The target was a plasmid stabilization protein from Mesorhizobium, or possibly one domain of it. The site combined a strand with helical surfaces, where charged side chains lay among hydrophobic ones.

Target sequence: MSYRVFFSRSAEEDFLSIIDFIAADNPARAFSFVDDLQRRVVELLAAFPKSGRSYGSFRYTVFGNYVVAYDIDETSKAVYVLLVSEGHRLWREVLDGRT

Starting binder, a nanobody (VHH): QVQLQESGGGLVQAGGSLRLSCAASGRTDELRTMGWFRQAPGKEREFVATINLTLGRTYYTDSVKGRFTISRDNAKNTVYLQMNSLKPDDTAVYYCAARKFVSAGLMLESSVDYWGQGTQVTVSS

Predicted complex (target, then binder):
């Protein structure tokens, strides 16, 4: 049984910001990159949500240069993506401020 | 799954207005983006407008900017396309589209998860 994957309001804003950044130079690449990233996140977390590394009560995993932080609700079999950030940014502080 | 039902199409003279509606039913909690495509006779289906259902952010193809407005009513699981200053070139079958992923710009036809049946809009000169 796979998990359902949801994106928080903040995570959706993160994806839009990534699109805006890339689209300033290359709109077609921005759309394909973020679309592929979303699909890969859903595929991994729906099947293997516990594969990410722990950060407090949250987990995170890496897709290329991007960190995806999320929470698992075992009762509802749902994964909630809380943050999408470049790995070199202070994403842990950002995540802490969102929770 | 999700079912999409368009309404509001019809015949209107150039310069006039129409409002299209698309009601979503089924597992609508999975949807993130909705939008509109259109297909004129003999042409490929083309993107018109999108709206992000959570954030309300919109995007339009250049030919409709300033004339068309997409909006949402999340309580009714419905999106609308207000079409003003209609031109004969706007004549087409308009299709509602929905997907499970965020899109802030152009929605690729191949990325659409659910399609409506289409509603005819005819703009007479």
């Amino acid at each position: 049984m796979s998990y359902r994957v949801f994106f928080s309001r903040s995570a959706e804003e993160d994806f839009l910001s990534i699109i805006d950044f890339i689209a300033a130079d290359n709109p077609a690449r921005a759309f394909s990159f973020v679309d592929d990233l979303q699909r890969r996140v859903v595929e991994l977390l729906a099947a293997f949500p516990k594969s990410g590394r722990s950060y407090g009560s949250f987990r995170y995993t890496v897709f290329g240069n991007y960190v995806v932080a999320y929470d698992i609700d075992e009762t509802s079999k749902a994964v909630y993506v809380l943050l999408v950030s470049e790995g070199h940014r202070l994403w842990r502080e950002v995540l802490d401020g969102r929770t | 799954q999700v079912q999409l039902q368009e309404s509001g199409g019809g015949l209107v003279q150039a310069g006039g207005s129409l409002r299209l509606s698309c009601a979503a039913s089924g597992r609508t909690d999975e949807l993130r983006t909705m939008g509109w495509f259109r297909q004129a006779p003999g042409k490929e289906r083309e993107f018109v407008a999108t709206i992000n259902l959570t954030l309300g952010r919109t995007y339009y193809t250049d030919s409709v900017k300033g004339r068309f407005t997409i909006s949402r009513d999340n309580a009714k699981n419905t999106v609308y396309l207000q079409m003003n200053s209609l031109k004969p070139d706007d004549t087409a079958v308009y299709y509602c589209a929905a997907r499970k992923f965020v899109s802030a710009g152009l929605m690729l036809e191949s990325s659409v998860d659910y399609w409506g049946q289409g509603t005819q809009v005819t703009v007479s000169s």

Residues are numbered sequentially along each chain, not by an antibody scheme. All structures and binding effects described here were predicted by computation, not measured. Each design made substitutions in the best binder so far, called the parent sequence.

## Design 1: position 55

Leu55→Tyr, in CDR2, scored below the parent sequence. Leucine had rested against the target's Arg9, Glu12, Glu13 and Leu16. With tyrosine the complex could not be modelled reliably, perhaps because a rigid ring fitted poorly among those helical side chains.

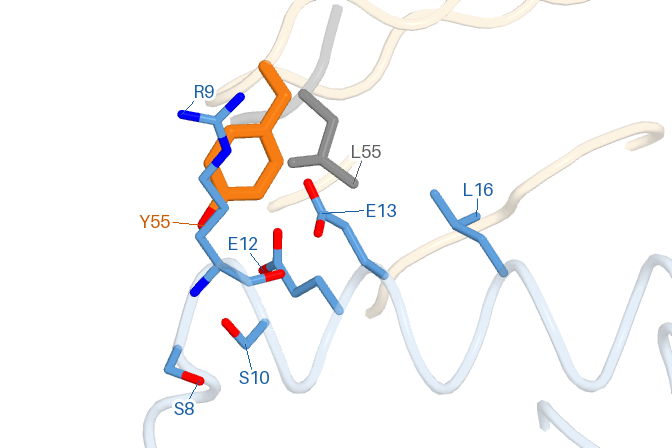
Leu55→Tyr near target Arg9, Glu12, Glu13 and Leu16, with the old side chain gray, the new one orange and the target's residues blue. Throughout, dashed lines are the polar contacts of just the one model drawn; the description keeps to bonds found in a majority of the models.

## Design 2: positions 32 and 99

Arg32→Lys in CDR1 and Arg99→His in CDR3 were together predicted to be tolerated, with no real gain, so neither was kept. Lysine preserved the salt bridge to target Glu12. Histidine traded a salt bridge with target Asp35 for a hydrogen bond, but removed a like charge near target Arg39, changes that may have offset each other. Binder Glu30 also lost its salt bridge to target Arg4.

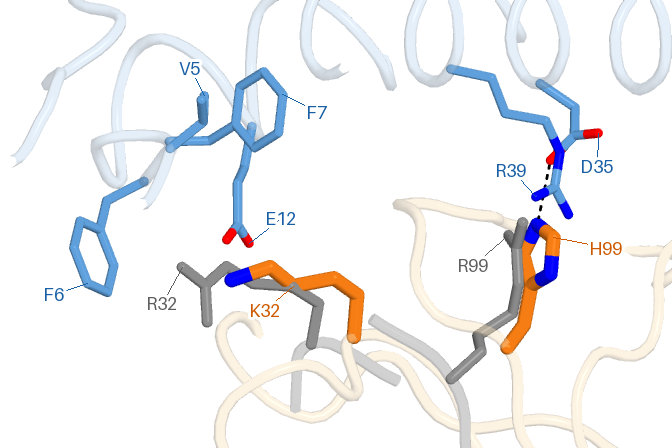
Arg32→Lys and Arg99→His, with target Phe7, Glu12, Asp35 and Arg39.

## Design 3: position 55

With Leu55→Phe, predicted affinity was lower. Leucine's contacts along the target helix gave way to an uncertain pose. Since phenylalanine lacks tyrosine's hydroxyl, the ring itself seemed the likelier problem.

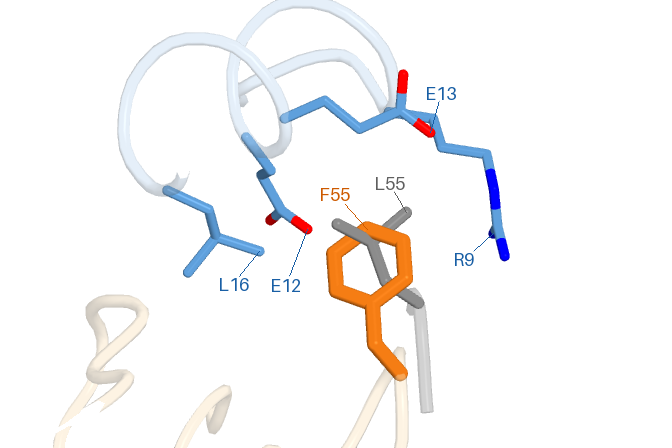
Leu55→Phe beside target Arg9, Glu12, Glu13 and Leu16.

## Design 4: position 55

Leu55→His was predicted to be damaging, and again no dependable pose emerged. Even a smaller, polar ring could not replace leucine, suggesting that the surface around target Leu16 preferred a branched aliphatic shape.

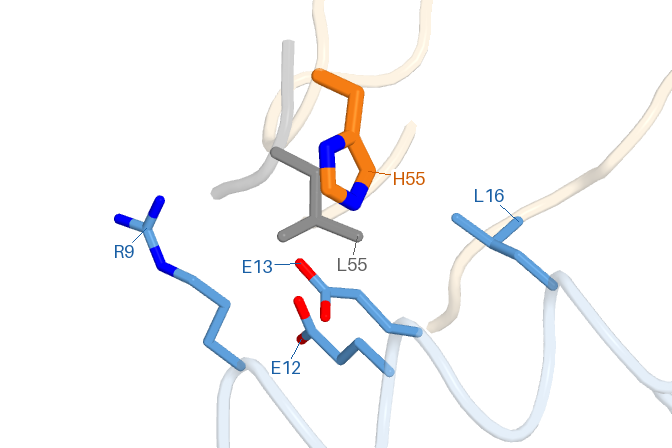
Leu55→His among target Arg9, Glu12, Glu13 and Leu16.

## Design 5: positions 101 and 102

The CDR3 pair Phe101→Trp and Val102→Thr scored below the parent sequence. Phenylalanine had lain against target Gln38 and Val42, while valine touched target Glu12 and Leu16 and hydrogen-bonded to Gln38 through its backbone. The variant's placement was unclear. Extra bulk at 101 or a hydroxyl at 102 could have been responsible.

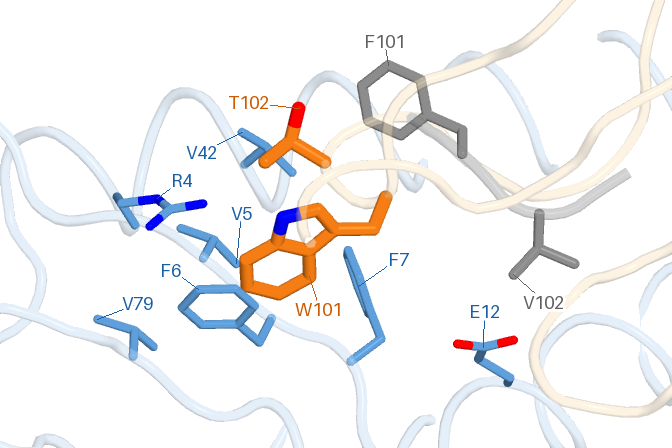
Phe101→Trp and Val102→Thr laid onto the earlier design's pose, with target Phe6, Phe7, Glu12 and Val42.

## Design 6: position 54

Thr54→Ala, in CDR2, lowered predicted affinity. Threonine had made a backbone hydrogen bond to target Arg9 and both touched and hydrogen-bonded to target Glu12. Alanine has no side-chain donor, which may explain why the model no longer settled on a pose.

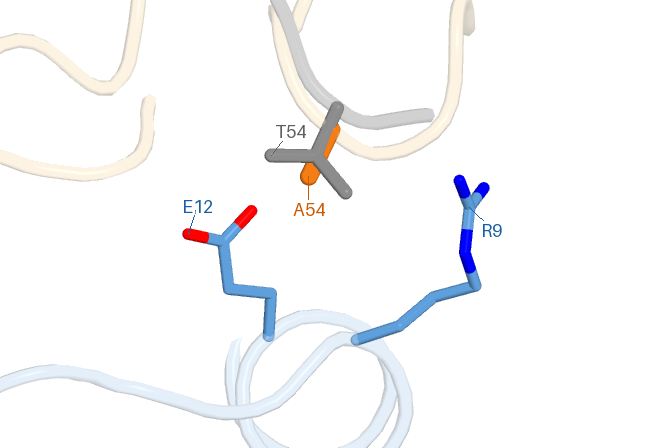
Thr54→Ala next to target Arg9 and Glu12.

## Design 7: position 32

Arg32→Tyr scored far above the parent sequence and was carried forward. Arginine had offered a salt bridge to target Glu12. Tyrosine instead lay against target Phe7 and Glu12 and hydrogen-bonded to the Phe7 backbone. A ring with a polar tip apparently suited this meeting of strand and helix, although binder Phe101 lost contact with target Val42, and binder Leu106 drew back from target Phe31.

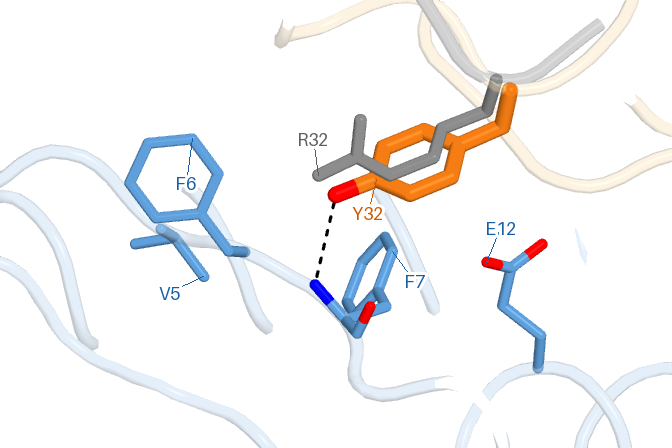
Arg32→Tyr with target Val5, Phe6, Phe7 and Glu12.

## Design 8: positions 27 and 113

Combining Arg27→Lys in CDR1 with Asp113→Gln in CDR3 was predicted to be severely damaging. Arg27 had sat near the like-charged target Arg4, and Asp113 had no consistent target partner. These contacts did not explain the loss, and the variant gave no trustworthy pose.

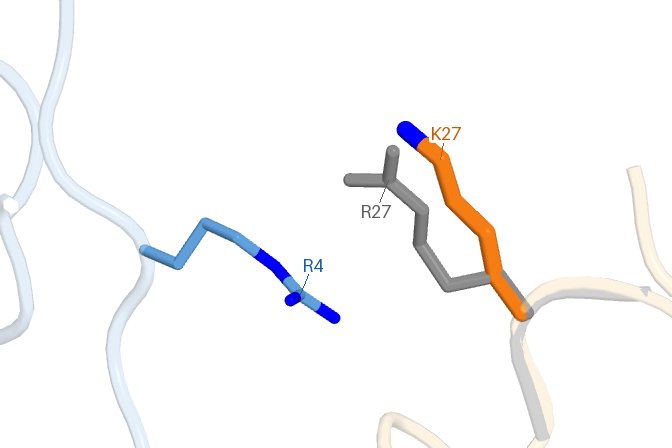
Arg27→Lys laid onto the earlier design's pose, near target Arg4.

## Design 9: position 29

Predicted affinity was much lower with Asp29→Trp, in CDR1. Aspartate had formed a salt bridge with target Arg4, whereas the tryptophan variant could not be placed with confidence. The substitution removed a charge and added bulk, and this design alone could not distinguish the two.

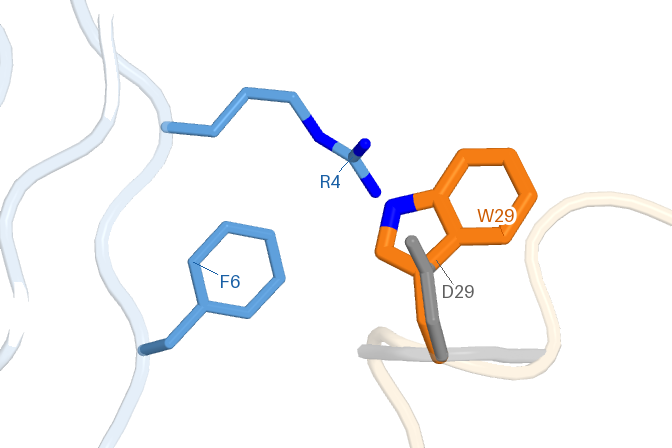
Asp29→Trp laid onto the earlier design's pose, beside target Arg4 and Phe6.

## Design 10: position 32

Tyr32→Ser scored far below the parent sequence, leaving the binding mode unresolved. Serine kept a hydroxyl, but was probably too short to reach the backbone of target Phe7, and it had no ring to lay against Phe7 and Glu12.

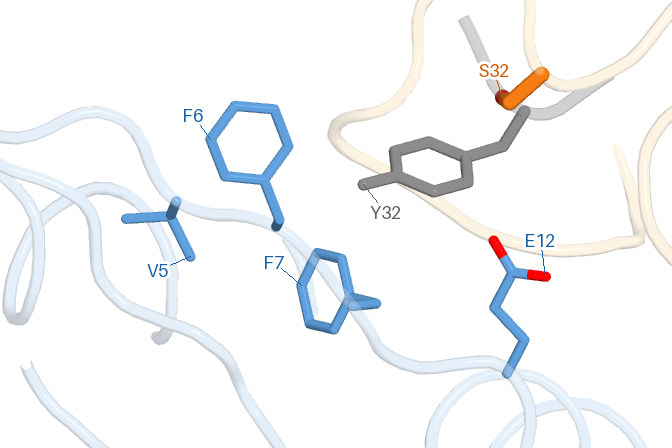
Tyr32→Ser facing target Phe6, Phe7 and Glu12.

## Design 11: positions 54 and 103

Thr54→Tyr in CDR2 and Ser103→Tyr in CDR3 together brought a much lower predicted affinity. Threonine had fitted against target Arg9 and Glu12, while serine only grazed target Leu16 and Ile19. No convincing pose remained, and either large ring might have crowded the helix.

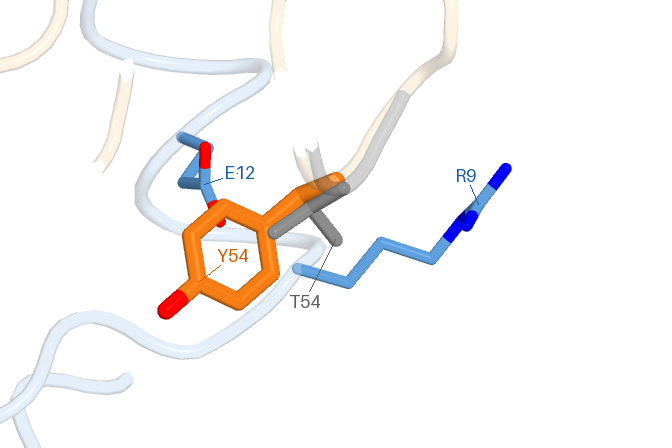
Thr54→Tyr laid onto the earlier design's pose, with target Arg9 and Glu12.

## Design 12: position 101

Phe101→Val was predicted to be highly damaging. In this parent sequence, the ring had leaned on target Gln38 and Arg39. Valine is also hydrophobic but probably lacked the reach to cover those long side chains, and the pose became uncertain.

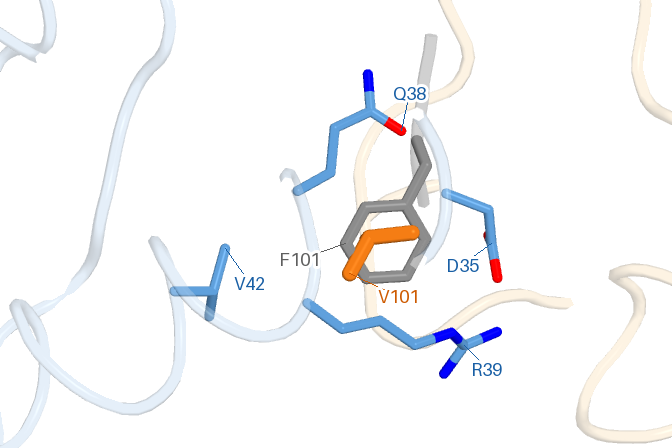
Phe101→Val near target Asp35, Gln38, Arg39 and Val42.

## Design 13: position 106

Leu106→Tyr, in CDR3, was predicted to be advantageous and joined the parent sequence. Both side chains only brushed target Phe31, so direct contact did not explain the gain. Binder Phe101 regained its contact with target Val42, hinting at an indirect effect on the loop.

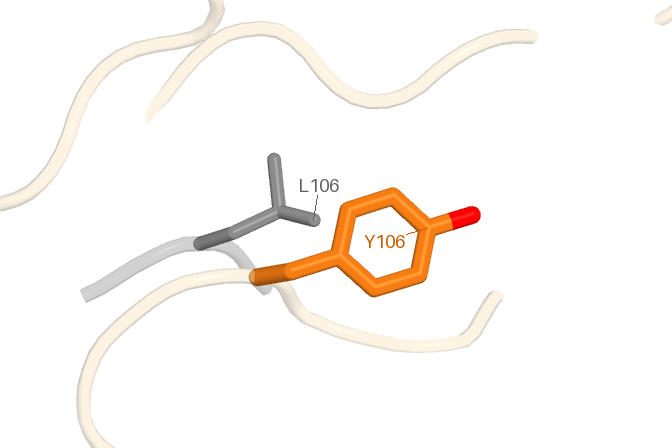
Leu106→Tyr, with no target residue close enough to be drawn.

## Design 14: positions 54 and 111

With Thr54→Asn in CDR2 and Ser111→Trp in CDR3, predicted affinity was higher, and both were kept. Asparagine retained the hydrogen bonds to target Arg9 and Glu12, though it no longer nestled against Arg9, and binder Asn52 lost its bond to Glu12. Serine had scarcely reached target Phe31 and Arg39, whereas tryptophan spread over Phe31, Ser32 and Asp35. That broader contact was a plausible benefit, but neither substitution was tested alone.

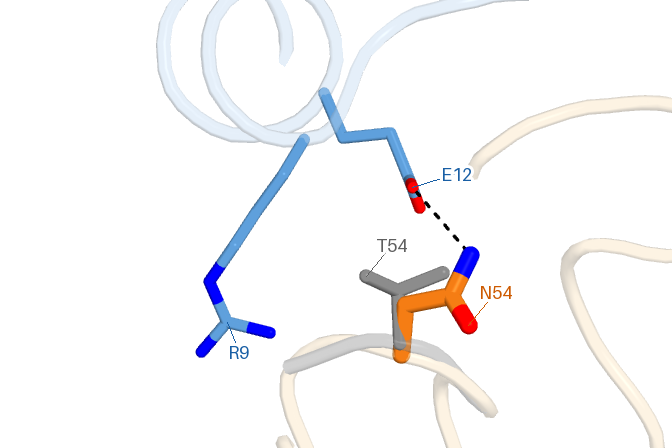
Thr54→Asn beside target Arg9 and Glu12.

## Design 15: position 29

Asp29→Gly scored level with the parent sequence and was not adopted. The salt bridge to target Arg4 disappeared, leaving only a glancing contact with target Phe6. The bridge therefore seemed dispensable, pointing to bulk as tryptophan's problem in design 9.

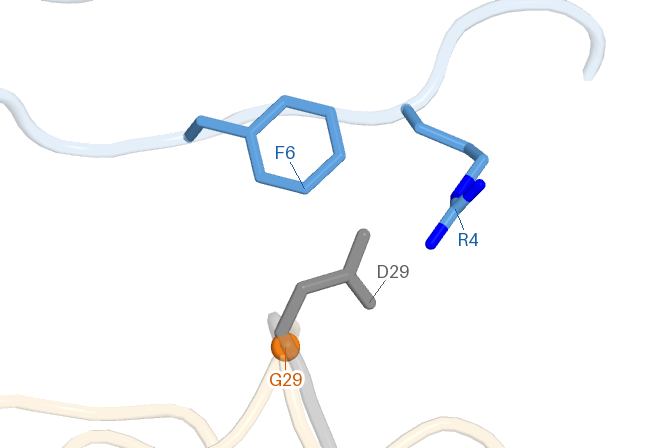
Asp29→Gly near target Arg4 and Phe6.

## Design 16: positions 32 and 54

Tyr32→Arg with Asn54→Phe scored far below the parent sequence and yielded no reliable pose. The pair removed the ring against target Phe7 and an amide suited to target Glu12. Design 7 made the return to arginine a likely contributor, but phenylalanine's share could not be separated.

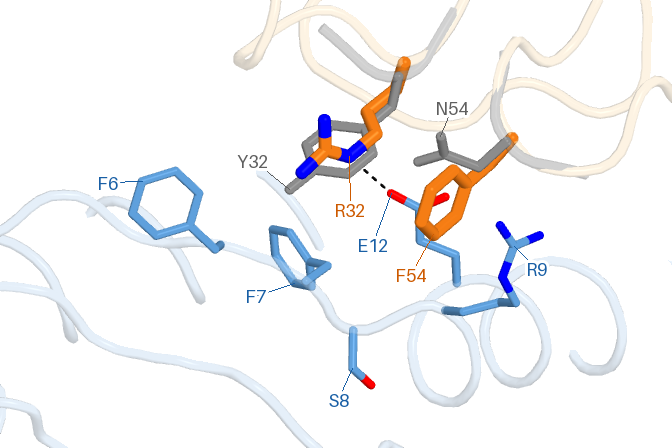
Tyr32→Arg and Asn54→Phe, with target Phe7, Arg9 and Glu12.

## Design 17: position 29

Asp29→Trp, now in the updated parent sequence, again gave a much lower predicted affinity. This time the ring was modelled against target Arg4 and Phe6 in place of the salt bridge, and binder Arg27 no longer lay close to Arg4. The added contact did not help, perhaps because accommodating the ring disturbed CDR1.

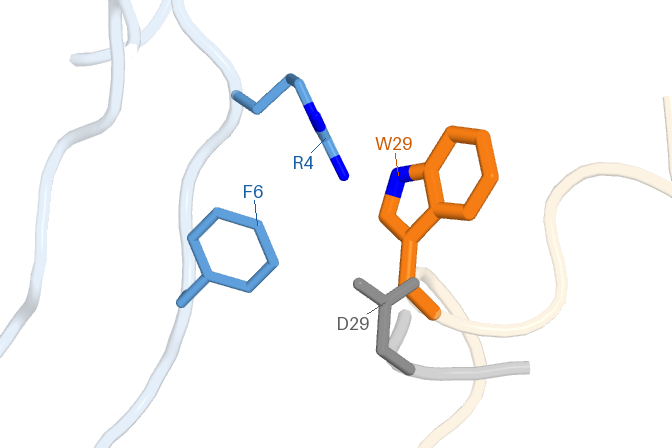
Asp29→Trp with target Arg4 and Phe6.

## Design 18: position 32

Tyr32→Asp was predicted to be very damaging, and the pose was left in doubt. Aspartate gave up the ring that had met target Phe7, and its negative charge may have been repelled by target Glu12.

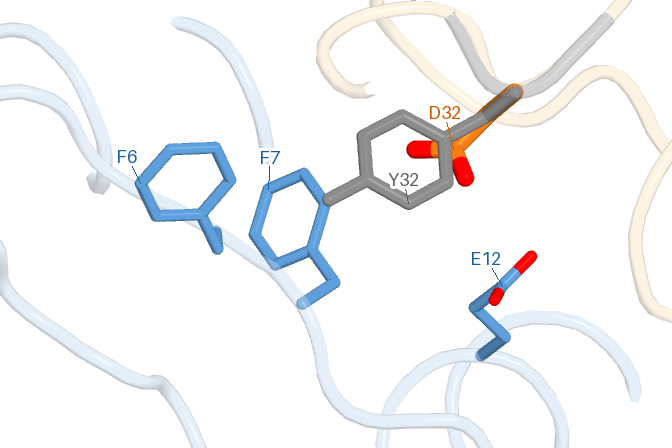
Tyr32→Asp laid onto the earlier design's pose, near target Phe6, Phe7 and Glu12.

## The resulting binder

Design 14 was the best overall, carrying Arg32→Tyr, Thr54→Asn, Leu106→Tyr and Ser111→Trp. It scored far above the starting binder, and its interface was predicted with confidence.

Final sequence: QVQLQESGGGLVQAGGSLRLSCAASGRTDELYTMGWFRQAPGKEREFVATINLNLGRTYYTDSVKGRFTISRDNAKNTVYLQMNSLKPDDTAVYYCAARKFVSAGYMLESWVDYWGQGTQVTVSS

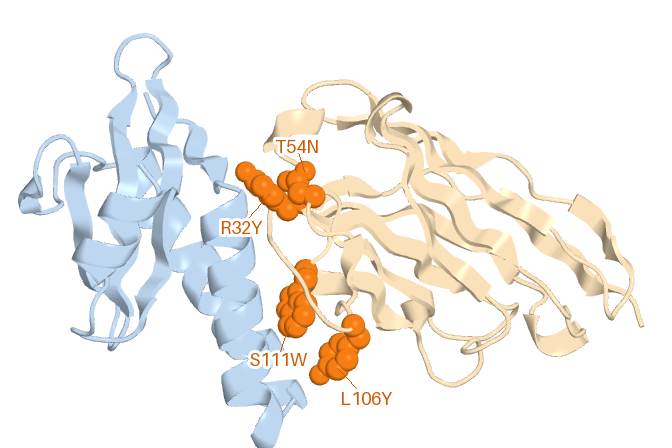
The whole final complex, with the target pale blue, the binder pale orange and the side chains that differ from the start as orange spheres.

## What the target asked of a binder

The predictions favored tyrosine at binder position 32, where it met target Phe7 and Glu12 with both a ring and a hydrogen bond. Along the adjoining helix, they favored a compact polar residue at 54, threonine or asparagine, and leucine at 55.

In CDR3, the preferred design placed Phe101 against target Gln38, Arg39 and Val42, Val102 against target Glu12, Phe15 and Leu16, and Tyr106 and Trp111 against target Phe31. Binder Arg57 and Arg99 formed salt bridges with target Asp20 and Asp35, though neither was tested alone, and the bridge from binder Asp29 appeared optional.

The predictions argued against rings at 55, tryptophan at 29, alanine at 54, valine at 101, and serine, aspartate or arginine in place of Tyr32. Rings at 54 were also suspect, although they appeared only alongside other substitutions.